Q: The target is the ZU5 domain of human SH3 domain-binding protein 4: TNIVCKLDSSGGAVQLPDTSISIHVPEGHVAPGETQQISMKALLDPPLELNSDRSCSISPVLEVKLSNLEVKTSIILEMKVSAEIKNDLFSKSTVGLQCLRSDSKEGPYVSVPLNCSCGDTVQAQLHNLEPCMYVAVV

The starting design is an 87-residue minibinder: GPDDNALVFNQKEMAKLMSKKSRKRAVKQMKRFFGNVRKLLVKEYGEDAVKGMRSEYSLDGVFVVALATPEAVARFLDVRERRMNSD

Computed backbone of the complex, before any changes:
């Protein structure tokens, strides 16, 4: 599954069809008169091995590409994955969802900061805008 | 209720974007991860820490760890947090 979307300086949201995976692009991310093309692809069978004692993947691997790297604002990747505690005594934020980024399908995957923690979603700020892979882990 | 102390890891919508082979691999990886956490719980808190602990795994992307008490949940989170922060 993939999408290719063209945006102007007004920005918008790019959503992978029939999924809860989206990229949010603010107004002004490129100069007036300039365009952006964003492609996003969920890898059906990625060569991902997170055989680590620190984390375990909870999302597909997403390939993200931008045509215009002269971006003036943050761009937010959002995925609906959840790690919830069914007990009123615990904060949902204590479950420790993270997002990882890699320059290639094979890794290495490195943690990136979450933009905000929202209930059943993970939001990550796109850091290095070169073509790359993202995956959510627990 | 009996599920009051459960951790639910839900990637159901995301699993639809994965091949059956990749979903089977995800289940295997999750089993390995929870097994390692179980071993750490026994090491740090003793055999009683995992008493009544149950795990459920599905190919459609829902994974459940049920624990006997809120204290057991707190211990699970403690061990998992240390594992995530350890280099």
């Amino acid at each position: 599954t993939n999408i290719v979307c063209k945006l102007d300086s007004s920005g918008g949201a790019v959503q992978l069809p029939d999924t809860s995976i989206s990229i949010h692009v603010p107004e002004g991310h490129v100069a007036p008169g300039e365009t952006q093309q964003i492609s996003m692809k969920a890898l059906l069978d990625p060569p991902l091995e997170l055989n680590s004692d620190r984390s375990c993947s909870i999302s597909p691997v997403l390939e993200v590409k931008l045509s215009n790297l002269e971006v003036k604002t943050s761009i937010i990747l959002e995925m609906k994955v959840s790690a919830e505690i069914k007990n009123d005594l615990f904060s949902k934020s204590t479950v420790g969802l993270q997002c990882l980024r890699s320059d290639s399908k094979e890794g290495p995957y490195v943690s990136v900061p979450l933009n905000c923690s929202c209930g059943d979603t993970v939001q990550a700020q796109l850091h290095n805008l070169e073509p790359c892979m993202y995956v959510a882990v627990v | 209720g009996p599920d009051d102390n459960a951790l639910v890891f839900n990637q159901k919508e995301m699993a639809k974007l994965m091949s059956k082979k990749s979903r089977k691999r995800a289940v295997k990886q999750m089993k390995r991860f929870f097994g390692n956490v179980r071993k750490l719980l026994v090491k740090e808190y003793g055999e009683d820490a995992v008493k009544g602990m149950r795990s459920e795994y599905s190919l459609d992307g829902v994974f459940v760890v049920a624990l006997a008490t809120p204290e057991a949940v707190a211990r699970f989170l403690d061990v998992r947090e240390r594992r995530m922060n350890s280099d």

How does it sit on the target?

A: The binder's first strand pairs with a target strand, with Ala6, Val8 and Asn10 making backbone hydrogen bonds to target Lys86, Glu84 and Ser82. Helix 1 lies against target Ile21 and Pro60, helix 2 runs from target Asp45 to Cys56, and helix 3 reaches target Phe90 and Val138. All structures and binding effects described here are computed predictions, not measurements.

Q: The first round swaps binder residues Phe9→Met, Met18→Val and Ser19→Met. What happens?

A: The variant is a far poorer predicted binder, so the starting design remains the template for further swaps. Phe9, on the strand, rests on target Ala83 and Val138. In the loop after helix 1, Met18 grazes target Leu44 and Ser19 pairs with its backbone. The variant cannot be placed reliably on the target, and no single swap can be blamed.

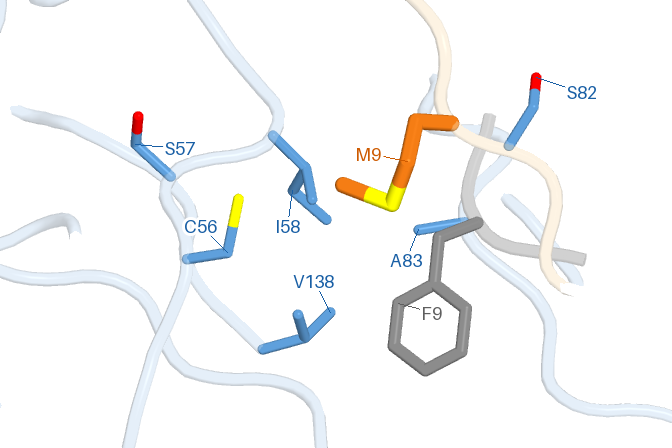
Phe9→Met is shown with the old side chain gray, the new one orange, and target residues including Ala83 and Val138 blue. Throughout, dashed lines are the polar contacts of just the one model drawn; only those that persist from model to model count as bonds in the text.

Q: What about Ala26→Thr, in helix 2?

A: This is a better predicted binder and becomes the template. Alanine has no stable contact, whereas threonine just reaches target Cys56 and Ser57. Nearby, binder Met30 gains contact with target Val138, and binder Phe33 with target Arg54. The slightly larger side chain may help seat the helix against this loop.

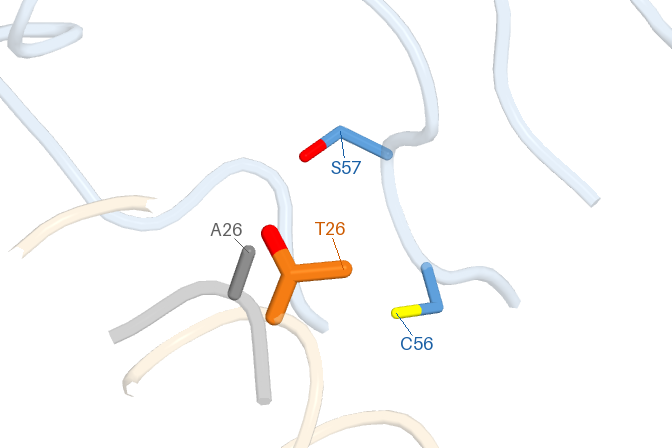
Ala26→Thr is shown beside target Cys56 and Ser57.

Q: How does Arg83→Tyr, in helix 3, fare?

A: It gives a poorer predicted binder and is set aside. Tyrosine keeps arginine's packing against target Asp53 and the hydrogen bond to its backbone, but being neutral, it cannot keep the salt bridge. That loss may contribute, as may binder Leu77 losing contact with target Ile85.

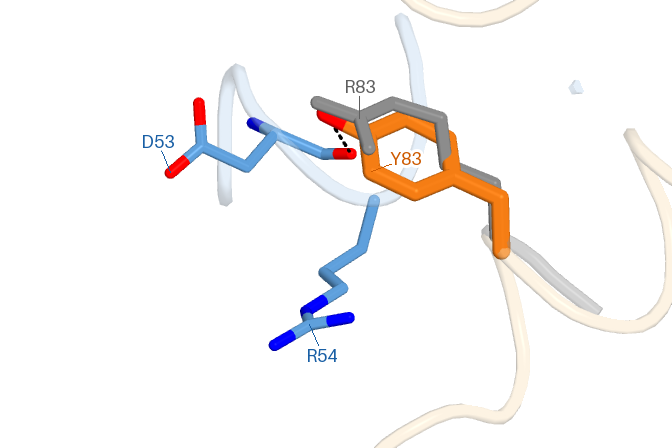
Arg83→Tyr is shown with target Asp53 and Arg54.

Q: And Arg83→Tyr together with the loop swaps Asp3→Glu and Gln11→Ala?

A: The combination is a better predicted binder, and all three swaps enter the template. Position 3 loses a faint contact with target Lys86. Ala11 still lies against target Ile58, without glutamine's hydrogen bond, and Tyr83 again lacks the salt bridge. Elsewhere, binder Thr26 gains a hydrogen bond to the backbone of target Ser57, and binder Met18 meets target Ser59. Since Tyr83 alone is unfavorable, one or both loop swaps presumably make the difference, perhaps because a small residue at 11 lets its neighbors settle.

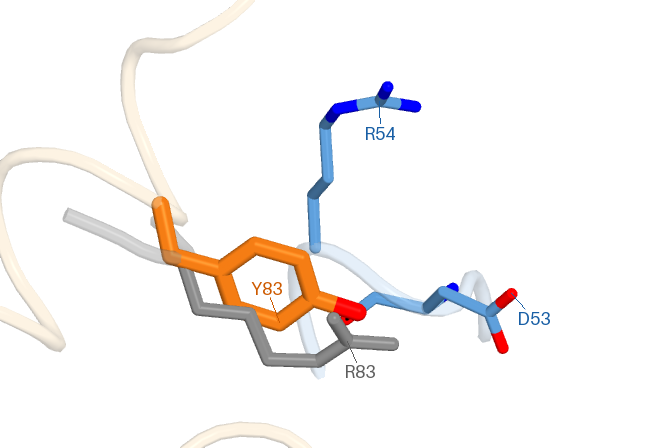
Arg83→Tyr is drawn next to target Asp53 and Arg54.

Q: What does Tyr83→Trp do?

A: Predicted binding is about the same, so Tyr83 stays. Tryptophan spreads its larger ring over target Asp53 and Arg54, and a backbone hydrogen bond to Arg54 replaces the bond to Asp53. Binder Arg32 loses its salt bridge with target Asp53, so gains and losses may cancel.

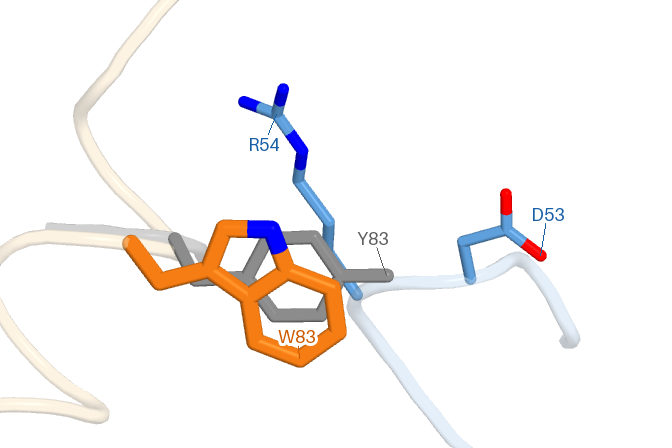
Tyr83→Trp is shown with target Asp53 and Arg54.

Q: How about Ser22→Tyr, in helix 2?

A: The result is a far poorer predicted binder, and the template keeps serine. Its small hydroxyl group hydrogen-bonds to target Asp45, while the tyrosine variant has no dependable bound arrangement. A bulky ring probably cannot fit while holding its hydroxyl in the same place.

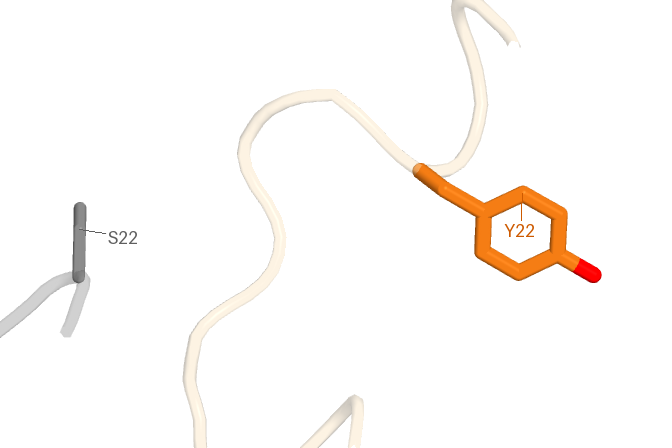
Ser22→Tyr is shown with the old binder overlaid on the new pose, with no target residue near enough to draw.

Q: What comes of Asn10→Ser on the strand with Gln29→His in helix 2?

A: The pair makes a poorer predicted binder and is dropped. Ser10 preserves the backbone pairing with target Ser82. His29 stays against target Asn51 and adds a hydrogen bond to its backbone. Binder Leu17 does lose target Ile21, but the contacts at the swapped positions do not explain the decline.

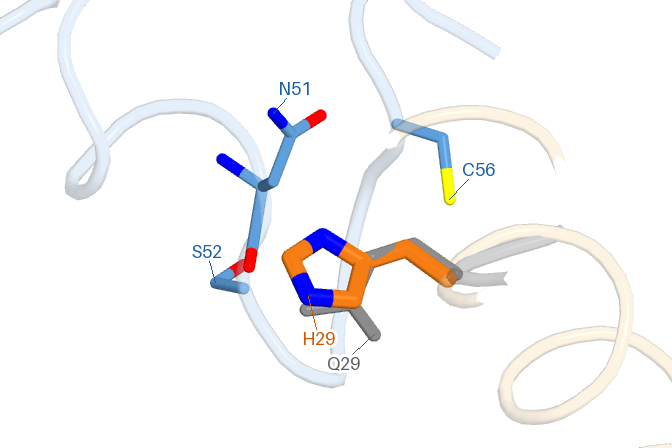
Gln29→His is shown near target Asn51, Ser52 and Cys56.

Q: What happens with Met84→Phe, in helix 3?

A: It is a poorer predicted binder, so methionine stays. Met84 lies against target Gln98 and Val138, whereas phenylalanine meets target Arg54. The whole binder shifts, separating its Asn5 from target Asn87 and its Ala11 from target Ile58. A rigid ring seems less suited to this spot than a flexible chain.

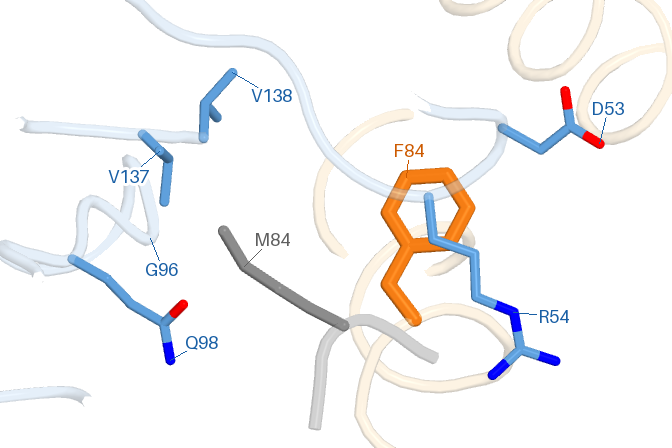
Met84→Phe is shown among target residues including Arg54, Gln98 and Val138.

Q: And Asn10→Asp with Met84→Arg?

A: This is probably a poorer predicted binder, and the template is unchanged. Asp10 keeps the pairing with target Ser82. Arg84 hydrogen-bonds to target Gln98 and the Gly96 backbone but gives up the nonpolar contact with Val138. The binder's Asn5 and Ala11 contacts disappear again. Both replacements at 84 lose target Val138, which may matter, though this round cannot separate its two swaps.

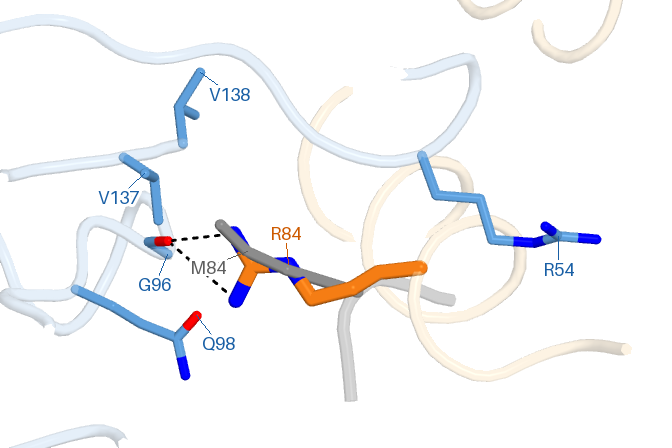
Met84→Arg is shown with target Gly96, Gln98 and Val138.

Q: How do Phe9→Ile and Gln29→Thr fare?

A: Together they make a better predicted binder, which becomes the template. Ile9 holds on to target Ala83 and Val138, though it no longer reaches Gly96. Thr29 keeps target Asn51 and adds Cys56, which binder Thr26 now also presses against. Branched isoleucine generally suits a strand, and short threonine may fit the target loop more snugly, but the credit belongs to the pair.

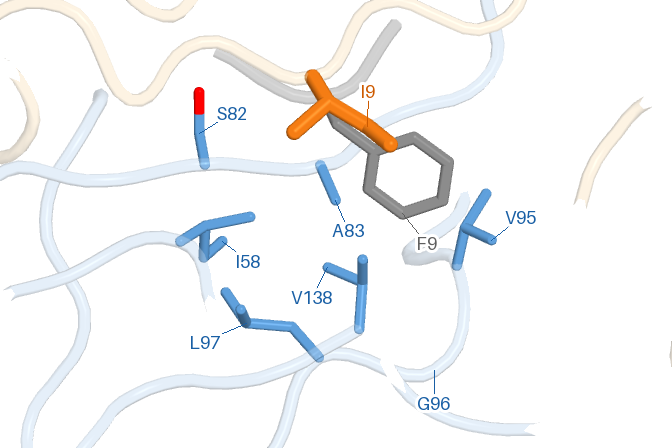
Phe9→Ile is shown among target residues including Ala83, Gly96 and Val138.

Q: What about Ile9→Leu, Ala11→Phe and, in helix 3, Pro70→Asn?

A: The variant is a comparable predicted binder and is not adopted. Leu9 trades target Ala83 for Ile58 while keeping Val138, and Phe11 adds target Val81. Asn70 gives up proline's contact with target Leu89 and only skims Asn87. New packing may offset lost packing, and position 11 evidently can hold a ring in this setting.

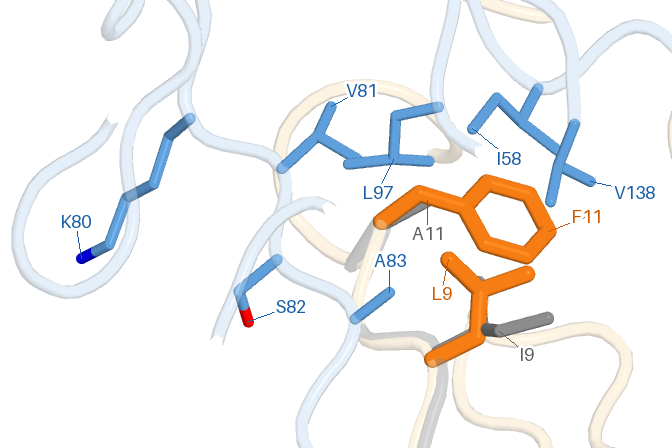
Ile9→Leu and Ala11→Phe are shown with target Ile58, Val81, Ala83 and Val138.

Q: What do Val73→Leu and Arg80→Met, both in helix 3, do?

A: They leave predicted binding essentially level, and the template stands. Packing of position 73 against target Ile85, and of position 80 against target Val95, fades to glancing contact. Binder Glu3 gains a salt bridge with target Lys86, which may compensate, or these helix contacts may simply contribute little.

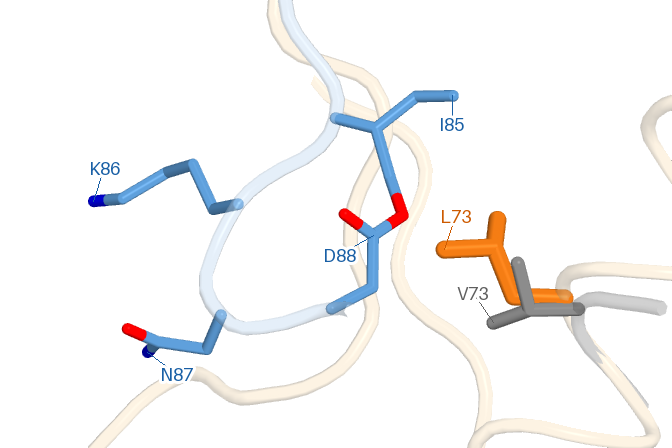
Val73→Leu is shown beside target Ile85 through Asp88.

Q: And Leu17→Trp in helix 1, with Val73→His?

A: This is neither a better nor a poorer predicted binder, so neither swap is kept. Leu17 touches target Thr19, Ile21 and Pro60, while tryptophan lies against the more polar pair Asp18 and Thr19. His73 exchanges packing with target Ile85 for a hydrogen bond to the Lys86 backbone. New polar contacts from binder Glu13 to target Ser20 and Lys80 may balance the nonpolar losses.

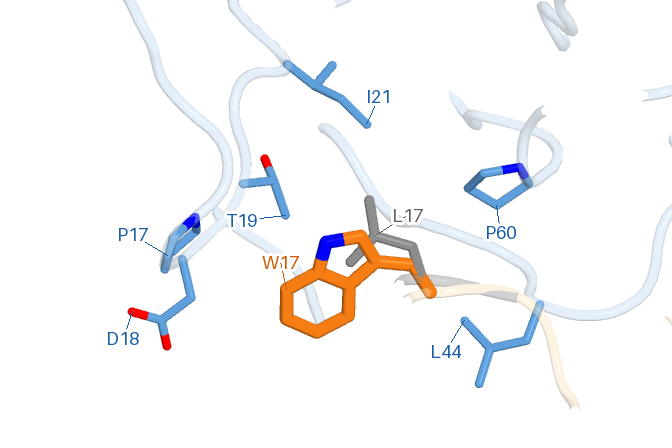
Leu17→Trp is shown with target Asp18, Thr19, Ile21 and Pro60.

Q: What if Met14→Gln, in helix 1, joins Val73→Leu and Arg80→Met?

A: Predicted binding hardly changes, and the template holds. Gln14 keeps target Ser59 and Met79, loses Ile21 and Pro60, and hydrogen-bonds to target Ser20 and the Lys80 backbone. Binder Leu73 and Met80 again make only light contact. Since that pair is neutral by itself, glutamine's hydrogen bonds appear to substitute for some of methionine's packing.

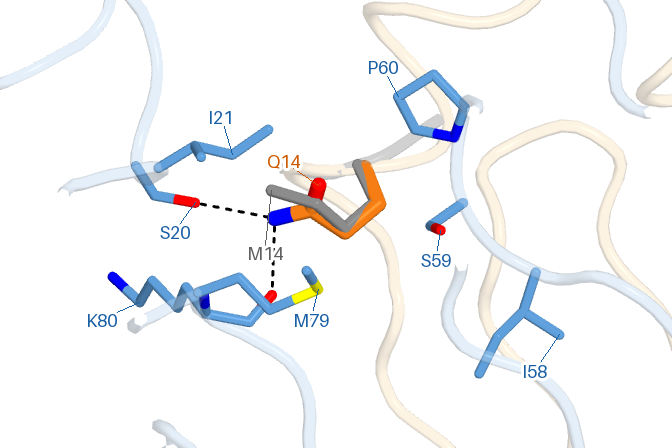
Met14→Gln is shown among target residues including Ser20, Ser59, Met79 and Lys80.

Q: How does Leu7→Lys, on the strand, turn out?

A: It is a far poorer predicted binder, so leucine remains. Leu7 nestles against target Ile85 and Val95, and with lysine no trustworthy placement emerges. The likely reason is the cost of burying a charge against nonpolar side chains, right beside the strand pairing.

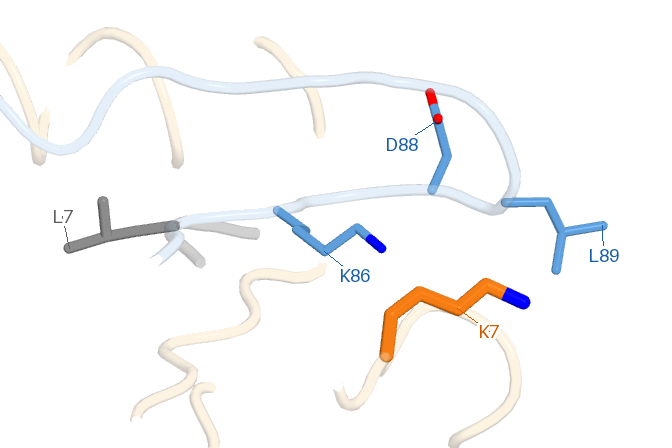
Leu7→Lys is shown with the old binder overlaid on the new pose, near target Lys86, Asp88 and Leu89.

Q: What about Leu17→Phe with Ser22→Asn?

A: A far poorer predicted binder results, and both swaps are discarded. Asn22 still hydrogen-bonds to target Asp45. Phe17 leaves target Thr19 and Ile21, pairs with the Asp45 backbone and touches a broad patch including Pro46 and Ser57 through Pro60. The binder moves, pulling its Ile9 off target Ala83 and Val138 and its Ala11 off target Ile58. The new contacts apparently do not repay that disruption, though either swap could be responsible.

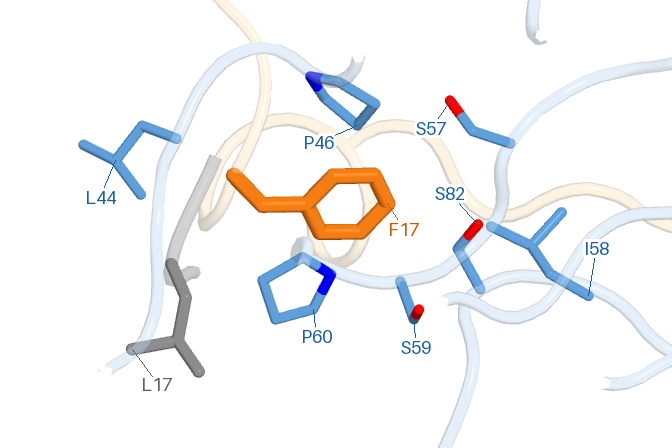
Leu17→Phe is shown with target Pro46 and Ser57 through Pro60.

Q: Which design comes out best overall?

A: The template carrying Asp3→Glu, Phe9→Ile, Gln11→Ala, Ala26→Thr, Gln29→Thr and Arg83→Tyr. It is a far better predicted binder than the start, with moderate confidence in its modelled interface. Its sequence is: GPEDNALVINAKEMAKLMSKKSRKRTVKTMKRFFGNVRKLLVKEYGEDAVKGMRSEYSLDGVFVVALATPEAVARFLDVRERYMNSD

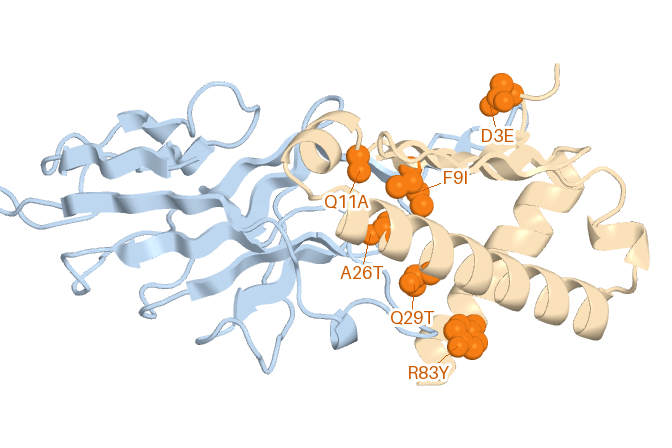
The whole complex is shown with the target pale blue, the binder pale orange, and side chains that differ from the start as orange spheres.

Q: What does this target want from a binder?

A: The predictions favor a strand that pairs through binder positions 6, 8 and 10, with nonpolar side chains in between: Leu7 against target Ile85 and Val95, and Ile9 against target Ala83 and Val138. Along helix 2 they favor small hydroxyl-bearing residues, with Ser22 at target Asp45, and Thr26 and Thr29 around target Cys56. Support for Ile9, Thr29 and Ala11 comes only from combined swaps.

Binder Met14 and Leu17 cover target Ile21 and Pro60, although glutamine at 14 and tryptophan at 17 are tolerated in the combinations tried, as are changes at 70, 73 and 80. The predictions disfavor lysine at 7, a bulky ring at 22 and phenylalanine at 84. They also argue against adding local contacts at the price of shifting the binder off the ones it already has.